The starting design is a 74-residue minibinder that lays two helices across strands and loops of its target, a DUF952 domain-containing protein from Pseudomonadota. All structures and binding outcomes here are computed predictions, not laboratory measurements.

Target sequence: MSTIYKICPAEAWREAERAGAYRGSPDDQHDGFIHFSTAAQLGGTLAKHFAGQAGLVLVSAPAAAFGDVLRWEPSRGGDLFPHLYGDFDPKLAEVVTPLALDADGRHRLPEALS

Starting design: PREEIRRLRRILRERASEYQRLAQRVFLAYAAYRAQGMTPEGEARGDALLDVFKKAQRQNRRLELRLEALEAAL

A model of the two together, with the target as the first chain:
Amino acid sequence: MSTIYKICPAEAWREAERAGAYRGSPDDQHDGFIHFSTAAQLGGTLAKHFAGQAGLVLVSAPAAAFGDVLRWEPSRGGDLFPHLYGDFDPKLAEVVTPLALDADGRHRLPEALS
Amino acid sequence: PREEIRRLRRILRERASEYQRLAQRVFLAYAAYRAQGMTPEGEARGDALLDVFKKAQRQNRRLELRLEALEAAL
Repeated sequence: MSTIYKICPAEAWREAERAGAYRGSPDDQHDGFIHFSTAAQLGGTLAKHFAGQAGLVLVSAPAAAFGDVLRWEPSRGGDLFPHLYGDFDPKLAEVVTPLALDADGRHRLPEALS
Repeated sequence: PREEIRRLRRILRERASEYQRLAQRVFLAYAAYRAQGMTPEGEARGDALLDVFKKAQRQNRRLELRLEALEAAL
């Protein structure tokens, strides 16, 4: 079983920790599920949806922690992406890593994921 | 409330086959796009089917959430 990742603003994650639930971005709430990524999908997600944005964290969680409310569904390009149909309990997060921007304005992923 | 629960369960069951077929069509359309030289026409076909699938996802999710709320109220 693989690790899945959520990219979100650090402030939103801190609020989720205080509240006991991360309810997703405005886009996640509009879609009705929280968008996650696999390690291989992170570069594309950052480039397409977060380019140049500061103040982000990368939150890892084991896919197995979510059971059947995690559904693997096609997205743009046809690849399957993990979609969480429910709130993300912050206690299920394994690692929370700040995402720094490099000099080119690209996010620097942790070396273990590159 | 129990009648509405039964109605929503029936609707979701009726929609399940088409939802699965739409997901498969999206996958196959993008697979064809990649295999056939990644033309703009192939990309547009995949994107159009994805948009249909995403609309179906959202419709199903609204029904699922309403069903969950009704079941929790019992």

On the binder's first helix, Tyr19 hydrogen-bonds to target Glu73, Ala23 and Val26 rest on target Pro74, and Tyr30 and Arg34 meet the loop around target Gly77. On the second helix, Asp47 and Asp51 pair with target Arg76, Gln57 bonds to target Glu73, Arg61 lies against target Gly32 and Tyr85, and Glu64 pairs with target Arg71.

Mutations are always in the binder. Each mutant is compared with the parent sequence, meaning the best design up to that point.

## Arg58Asp and Arg61Tyr

Arg58Asp with Arg61Tyr is predicted to bind much more weakly. In the parent sequence, Arg58 touches target His30, while Arg61 bonds to the backbone of target Gly32. The mutant cannot be placed reliably on the target, so its contacts are unknown. Two positive charges leave the second helix together, and neither mutation can be blamed alone.

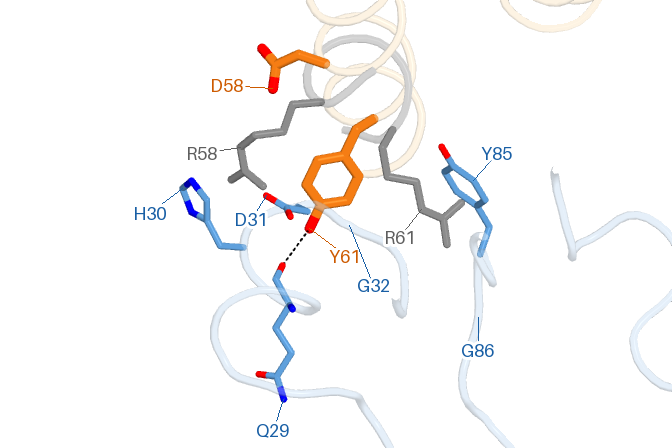
Arg58Asp and Arg61Tyr near target His30, Gly32 and Tyr85, with old side chains in gray, new ones in orange and target residues in blue. In every panel, a dashed line is a polar contact in that particular model; the discussion ignores those that don't recur across predictions.

## Ala23Ile

Ala23Ile outperforms the starting design in silico. Both side chains sit on target Pro74, but isoleucine offers the ring more nonpolar surface, which probably makes a snugger fit. Binder Leu50 also gains contact with that proline, and binder Phe53 with target Glu73. This mutant becomes the parent sequence.

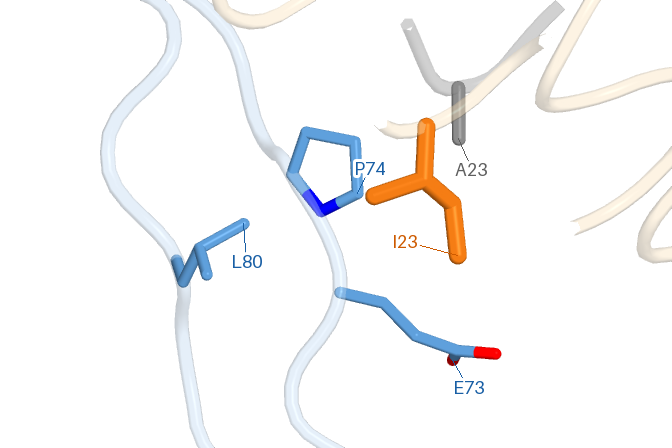
Ala23Ile beside target Glu73, Pro74 and Leu80.

## Tyr19Leu and Tyr30Trp

With Tyr19Leu and Tyr30Trp, the modelled interaction gets much weaker. Tryptophan still covers target Arg76 through Gly78, but leucine cannot hydrogen-bond to target Glu73. Binder Gln57 and Arg61 also lose their bonds to target Tyr85 and Gly32, respectively, and a new salt bridge from binder Glu43 to target Arg76 does not compensate. The contacts cast more suspicion on position 19.

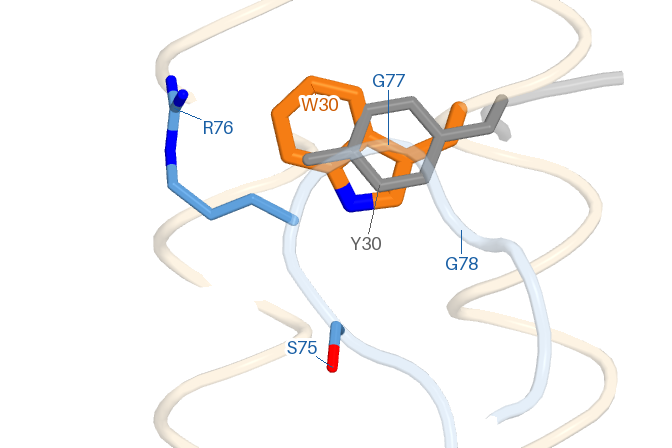
Tyr30Trp beside target Arg76, Gly77 and Gly78.

## Arg34Asn and Asp47Trp

Arg34Asn plus Asp47Trp is expected to hurt. The shorter asparagine only grazes target Gly77, where arginine bonds to the backbone, and tryptophan leans on target Arg76 in place of a salt bridge. Binder Tyr30 and Leu50 lose touch with that arginine too. Either missing polar link could loosen the hold on this loop.

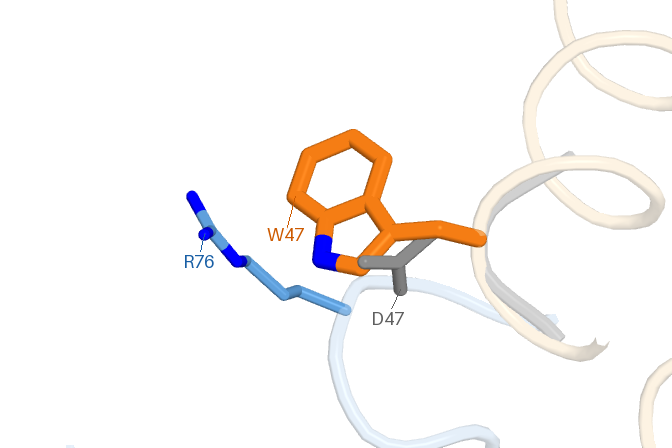
Asp47Trp next to target Arg76.

## Tyr30Leu and Asp47Gln

The pair Tyr30Leu and Asp47Gln is predicted to be very harmful. It removes both the aromatic ring covering target Arg76 through Gly78 and a negative charge facing target Arg76. No dependable bound structure emerges, perhaps because two supports for the same loop go at once.

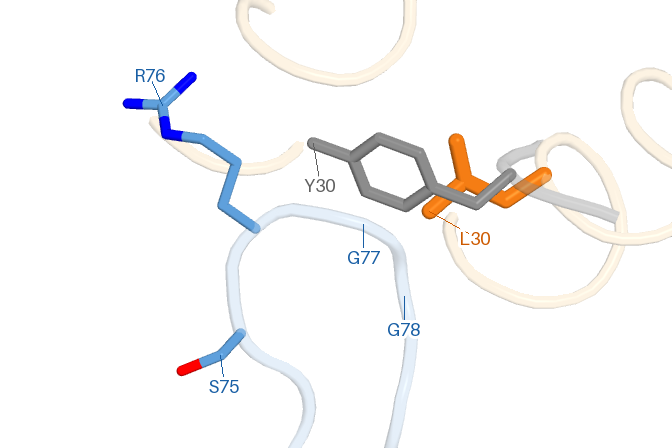
Tyr30Leu near target Ser75 through Gly78, with the mutant overlaid on the parent's pose.

## Ile23Met and Val26Leu

Ile23Met with Val26Leu underperforms badly in silico. Both longer side chains still reach target Pro74, and binder Arg58 gains a salt bridge to target Asp31. However, binder Leu50, Phe53 and Gln57 lose contacts with target Pro74, Glu73 and Tyr85, respectively. Extra length around the proline may push the second helix out of place.

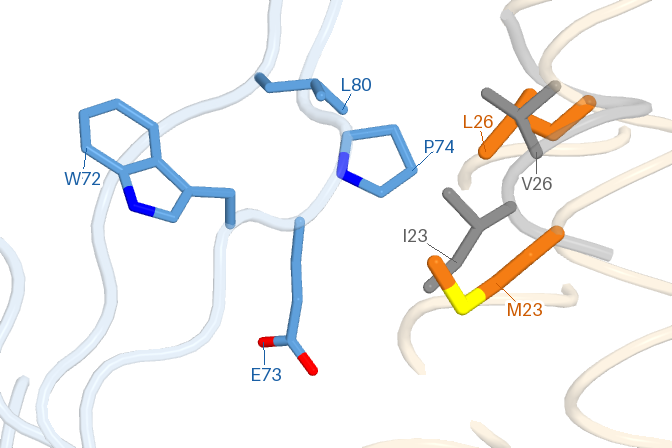
Ile23Met and Val26Leu around target Glu73 and Pro74.

## Arg61Gln

Arg61Gln is predicted to bind far more weakly. Glutamine keeps neither arginine's backbone bond to target Gly32 nor its contact with target Tyr85, and the binder shifts on the target. A shorter side chain with a polar tip seems unable to anchor this end of the interface.

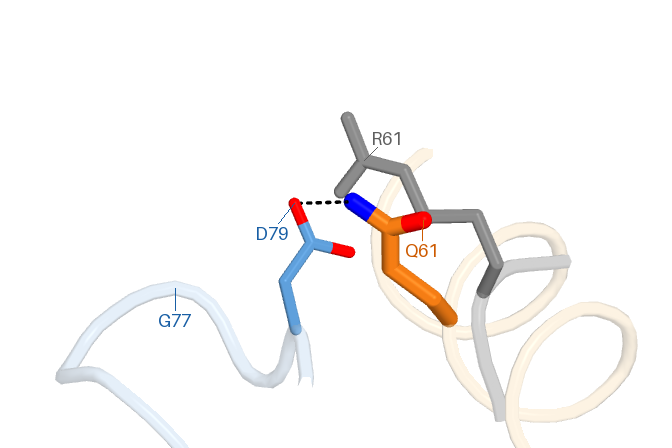
Arg61Gln with target Gly77 and Asp79, the old binder superimposed on the new pose.

## Arg61Pro

Arg61Pro is expected to hurt severely. The arginine that meets target Gly32 and Tyr85 is gone, and the binder's placement becomes uncertain. Proline also lacks the backbone amide hydrogen that a helix relies on, so it may distort the second helix.

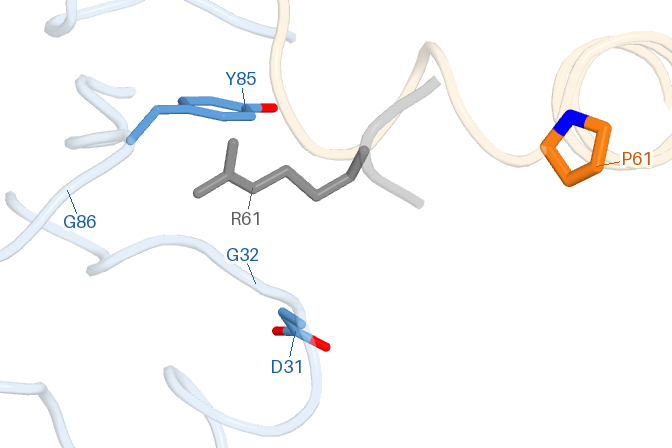
Arg61Pro near target Gly32 and Tyr85, with the mutant overlaid on the parent's pose.

## Arg34Thr and Leu50Thr

Arg34Thr and Leu50Thr together weaken the modelled interaction. Thr34 no longer reaches target Gly77, while Thr50 stays on target Ser75 and Arg76 but leaves Pro74. Binder Asp47 touches target Arg76 without its former salt bridge, although binder Tyr30 gains a backbone bond to target Gly77. Threonine may be too short at either site, and it is also a poorer helix former.

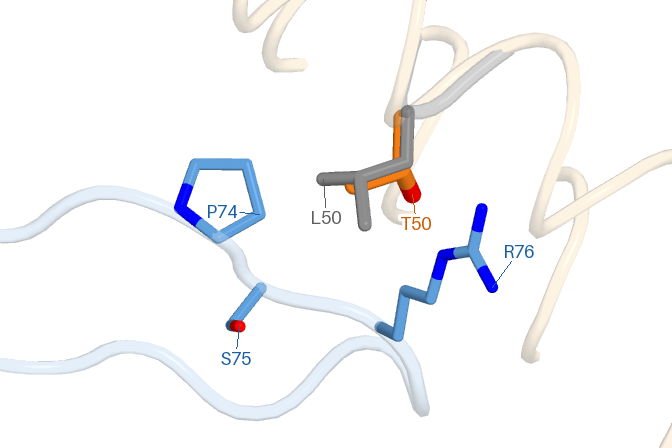
Leu50Thr beside target Pro74, Ser75 and Arg76.

## Leu50Tyr and Arg58His

Leu50Tyr with Arg58His is predicted to bind more tightly. Tyr50 gives up target Pro74 but stays against Ser75 and Arg76, where a flat ring may suit the arginine. His58 only brushes target His30, replacing an arginine that has no stable contact in this parent, and binder Tyr30 gains a bond to the backbone of target Gly77. The two effects cannot be separated, and both mutations join the parent sequence.

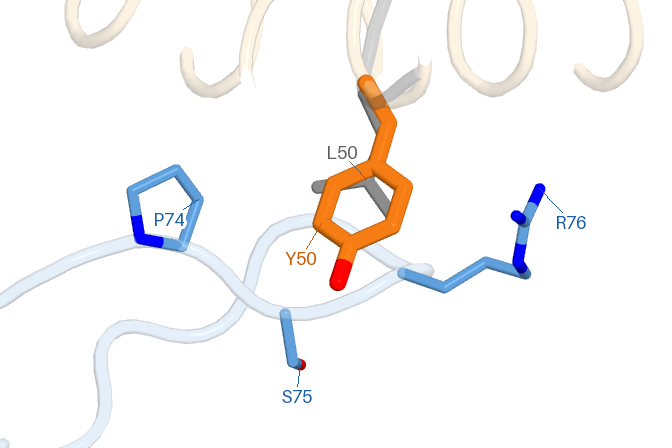
Leu50Tyr alongside target Pro74, Ser75 and Arg76.

## Asp51Trp and Arg61Leu

The combination of Asp51Trp and Arg61Leu is predicted to be harmless, with no clear gain. Trp51 forfeits a salt bridge to target Arg76, and binder Tyr30 loses its bond to target Gly77. Leu61 cannot hydrogen-bond to target Gly32, yet still lies against it and target Tyr85, suggesting that well-fitted packing matters more than charge at position 61. The parent sequence stays as it is.

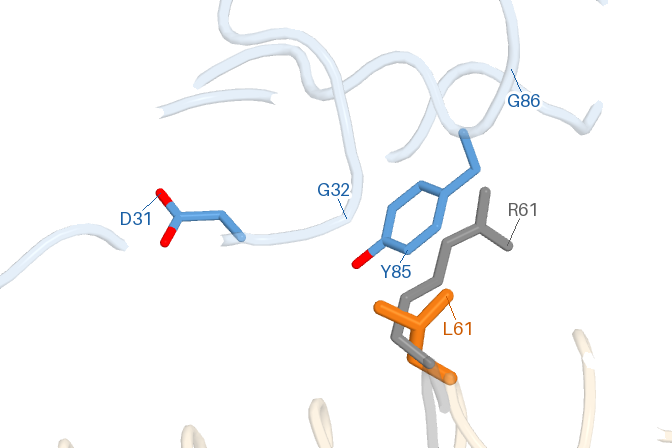
Arg61Leu beside target Gly32 and Tyr85.

## Gln57Arg

Gln57Arg underperforms the parent sequence in silico. Glutamine rests on target Phe33 and hydrogen-bonds to both target Glu73 and Tyr85. Arginine keeps the phenylalanine contact and forms a salt bridge with the glutamate, but drops the bond to the tyrosine. An amide that joins both partners appears to be worth more than the added charge pair.

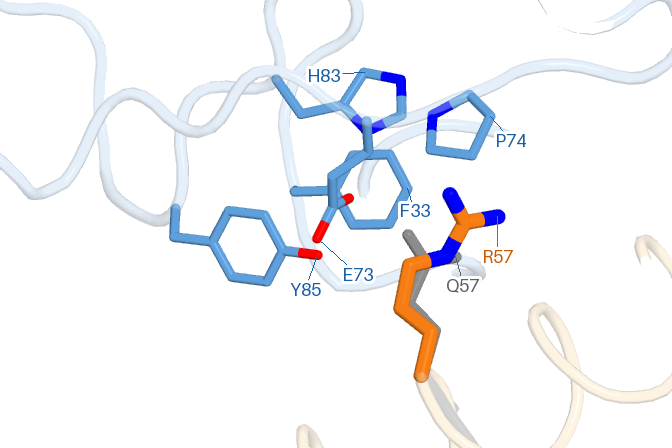
Gln57Arg among target Phe33, Glu73 and Tyr85.

## Tyr19Leu

Tyr19Leu alone makes the modelled interaction much weaker. Leucine is shorter than tyrosine and has no hydroxyl, so the hydrogen bond to target Glu73 gives way to a glancing contact. This mutation could therefore account for the earlier result with Tyr30Trp, though that does not clear the tryptophan.

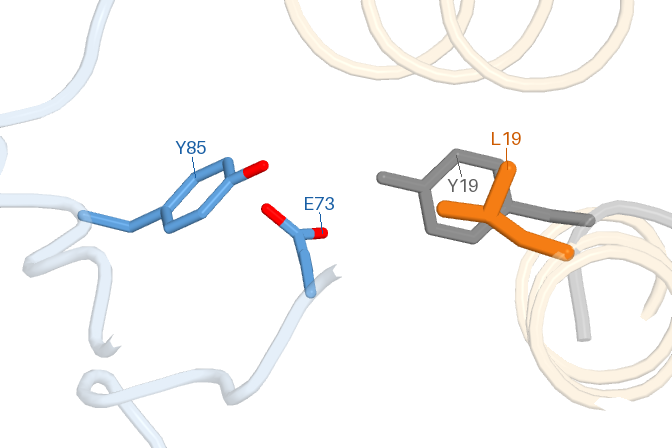
Tyr19Leu near target Glu73 and Tyr85.

## Tyr19Lys and His58Gln

Tyr19Lys with His58Gln is predicted to be harmful. Lysine forms a salt bridge with target Glu73, but also brings its charge close to target Arg71, and repulsion may offset the benefit. Gln58 loses the faint contact with target His30. Elsewhere, binder Tyr30 comes off target Arg76, and binder Gln57 loses its bond to target Tyr85.

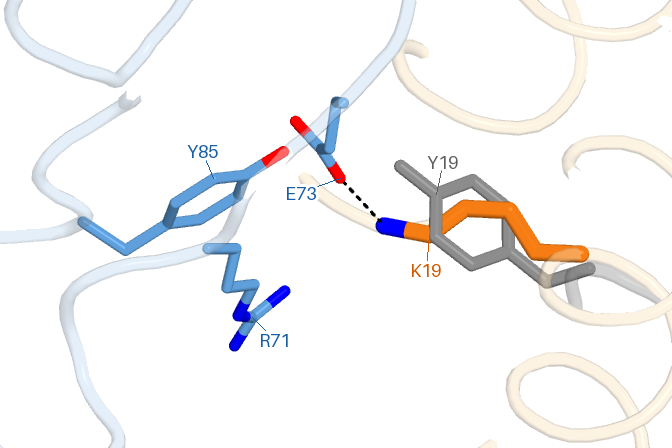
Tyr19Lys with target Arg71, Glu73 and Tyr85.

## Tyr19Phe and Glu64Asn

Predicted binding falls sharply with Tyr19Phe and Glu64Asn. Phenylalanine keeps the ring but lacks the hydroxyl that bonds to target Glu73, and asparagine lacks the charge that pairs with target Arg71. The mutant has no trustworthy placement, and the share due to each mutation is unknown.

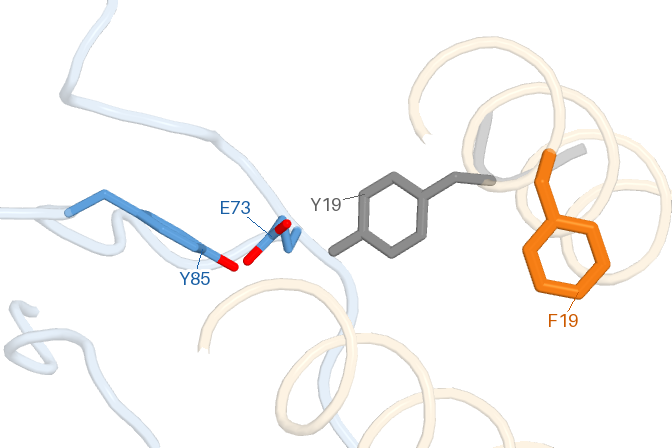
Tyr19Phe near target Glu73 and Tyr85, with the mutant overlaid on the parent's pose.

## Ile23Ser and Tyr50Leu

Ile23Ser plus Tyr50Leu is expected to hurt. Ser23 still meets target Pro74, and Leu50 still meets target Ser75 and Arg76, but each offers less surface, and polar serine is probably a poor match for proline. Binder Tyr30 also loses the backbone bond to target Gly77 that appeared alongside Tyr50.

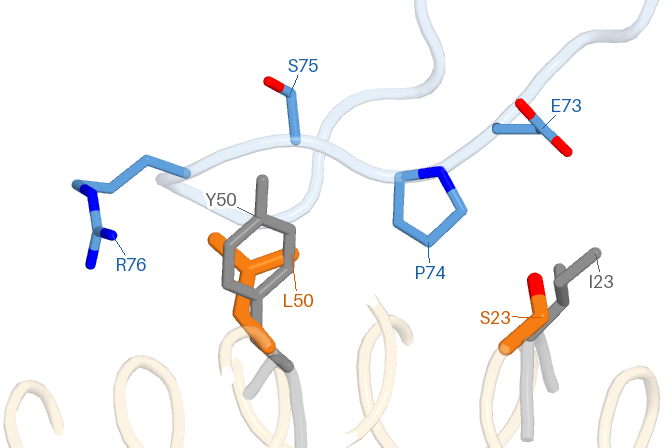
Ile23Ser and Tyr50Leu along target Glu73 through Arg76.

## Glu64Tyr

Glu64Tyr underperforms by a wide margin in silico. The salt bridge to target Arg71 disappears, and the tyrosine hardly reaches that residue. Farther away, binder Tyr30 loses contact with target Arg76. A negative charge seems to be what this site needs.

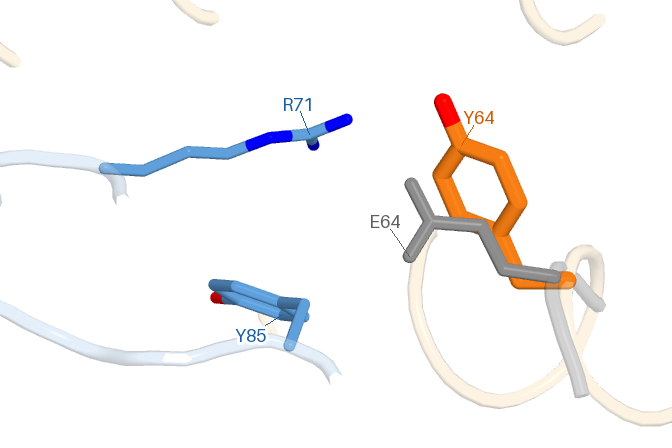
Glu64Tyr near target Arg71 and Tyr85.

## Gln57Thr

With Gln57Thr, the binder is predicted to bind much more weakly. Threonine touches target Phe33 and Tyr85 but makes neither of glutamine's hydrogen bonds, presumably because it is too short to link target Glu73 and Tyr85. A new contact between binder His58 and target Asp31 does not make up the loss.

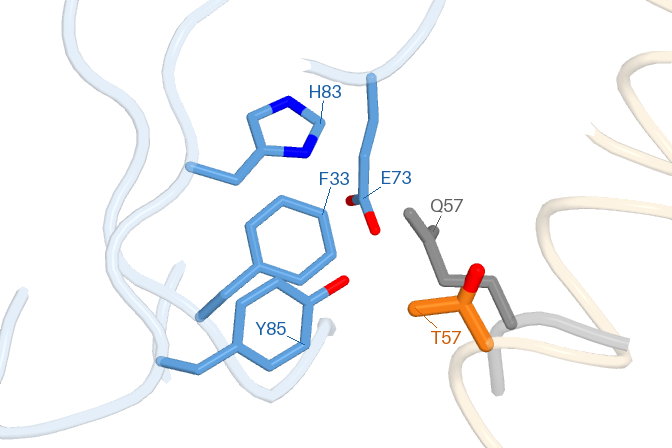
Gln57Thr among target Phe33, Glu73 and Tyr85.

## Phe27Val

Phe27Val is predicted to be helpful. On the first helix, phenylalanine only skims target Gly78, and the smaller valine makes similarly light contact with target Gly78 and Leu80. These contacts do not explain the gain. The mutation is carried forward.

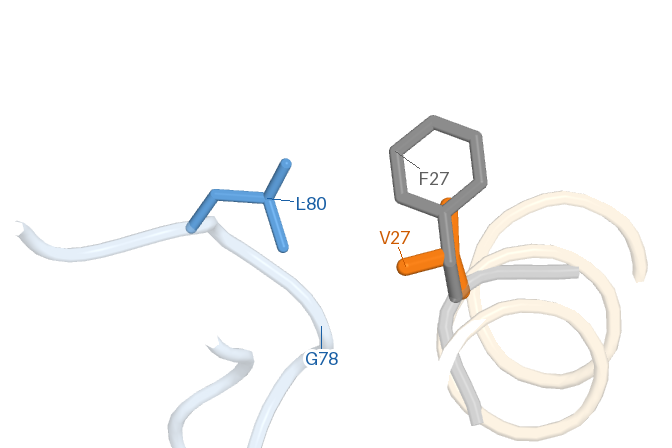
Phe27Val near target Gly78 and Leu80.

## The resulting design and the target's preferences

The best design overall carries Ala23Ile, Phe27Val, Leu50Tyr and Arg58His. It far outperforms the starting design in silico, and its interface is predicted with confidence.

Final sequence: PREEIRRLRRILRERASEYQRLIQRVVLAYAAYRAQGMTPEGEARGDALYDVFKKAQHQNRRLELRLEALEAAL

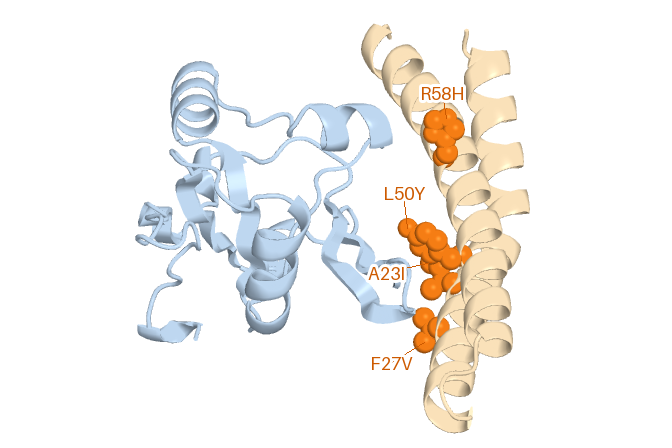
The whole final complex, with the target in pale blue, the binder in pale orange and side chains that differ from the start as orange spheres.

The predictions favor a compact nonpolar patch on target Pro74, made of binder Ile23, Val26 and Phe53. Around target Arg76 and Gly77, they favor binder tyrosines at 30 and 50, Arg34 reaching the backbone, and Asp47 supplying a negative charge, though this evidence comes from paired mutations. Binder Asp51 looks more dispensable, and valine is preferred to phenylalanine at 27.

The clearest predicted needs are binder Tyr19 for its bond to target Glu73, binder Gln57 linking target Glu73 and Tyr85, and binder Glu64 opposite target Arg71. Binder position 61 should lie against target Gly32 and Tyr85, as arginine and leucine do. The predictions argue against removing those polar links, putting glutamine or proline at 61, lengthening 23 and 26 together, or adding a positive charge at 19 or 57 merely to pair with target Glu73.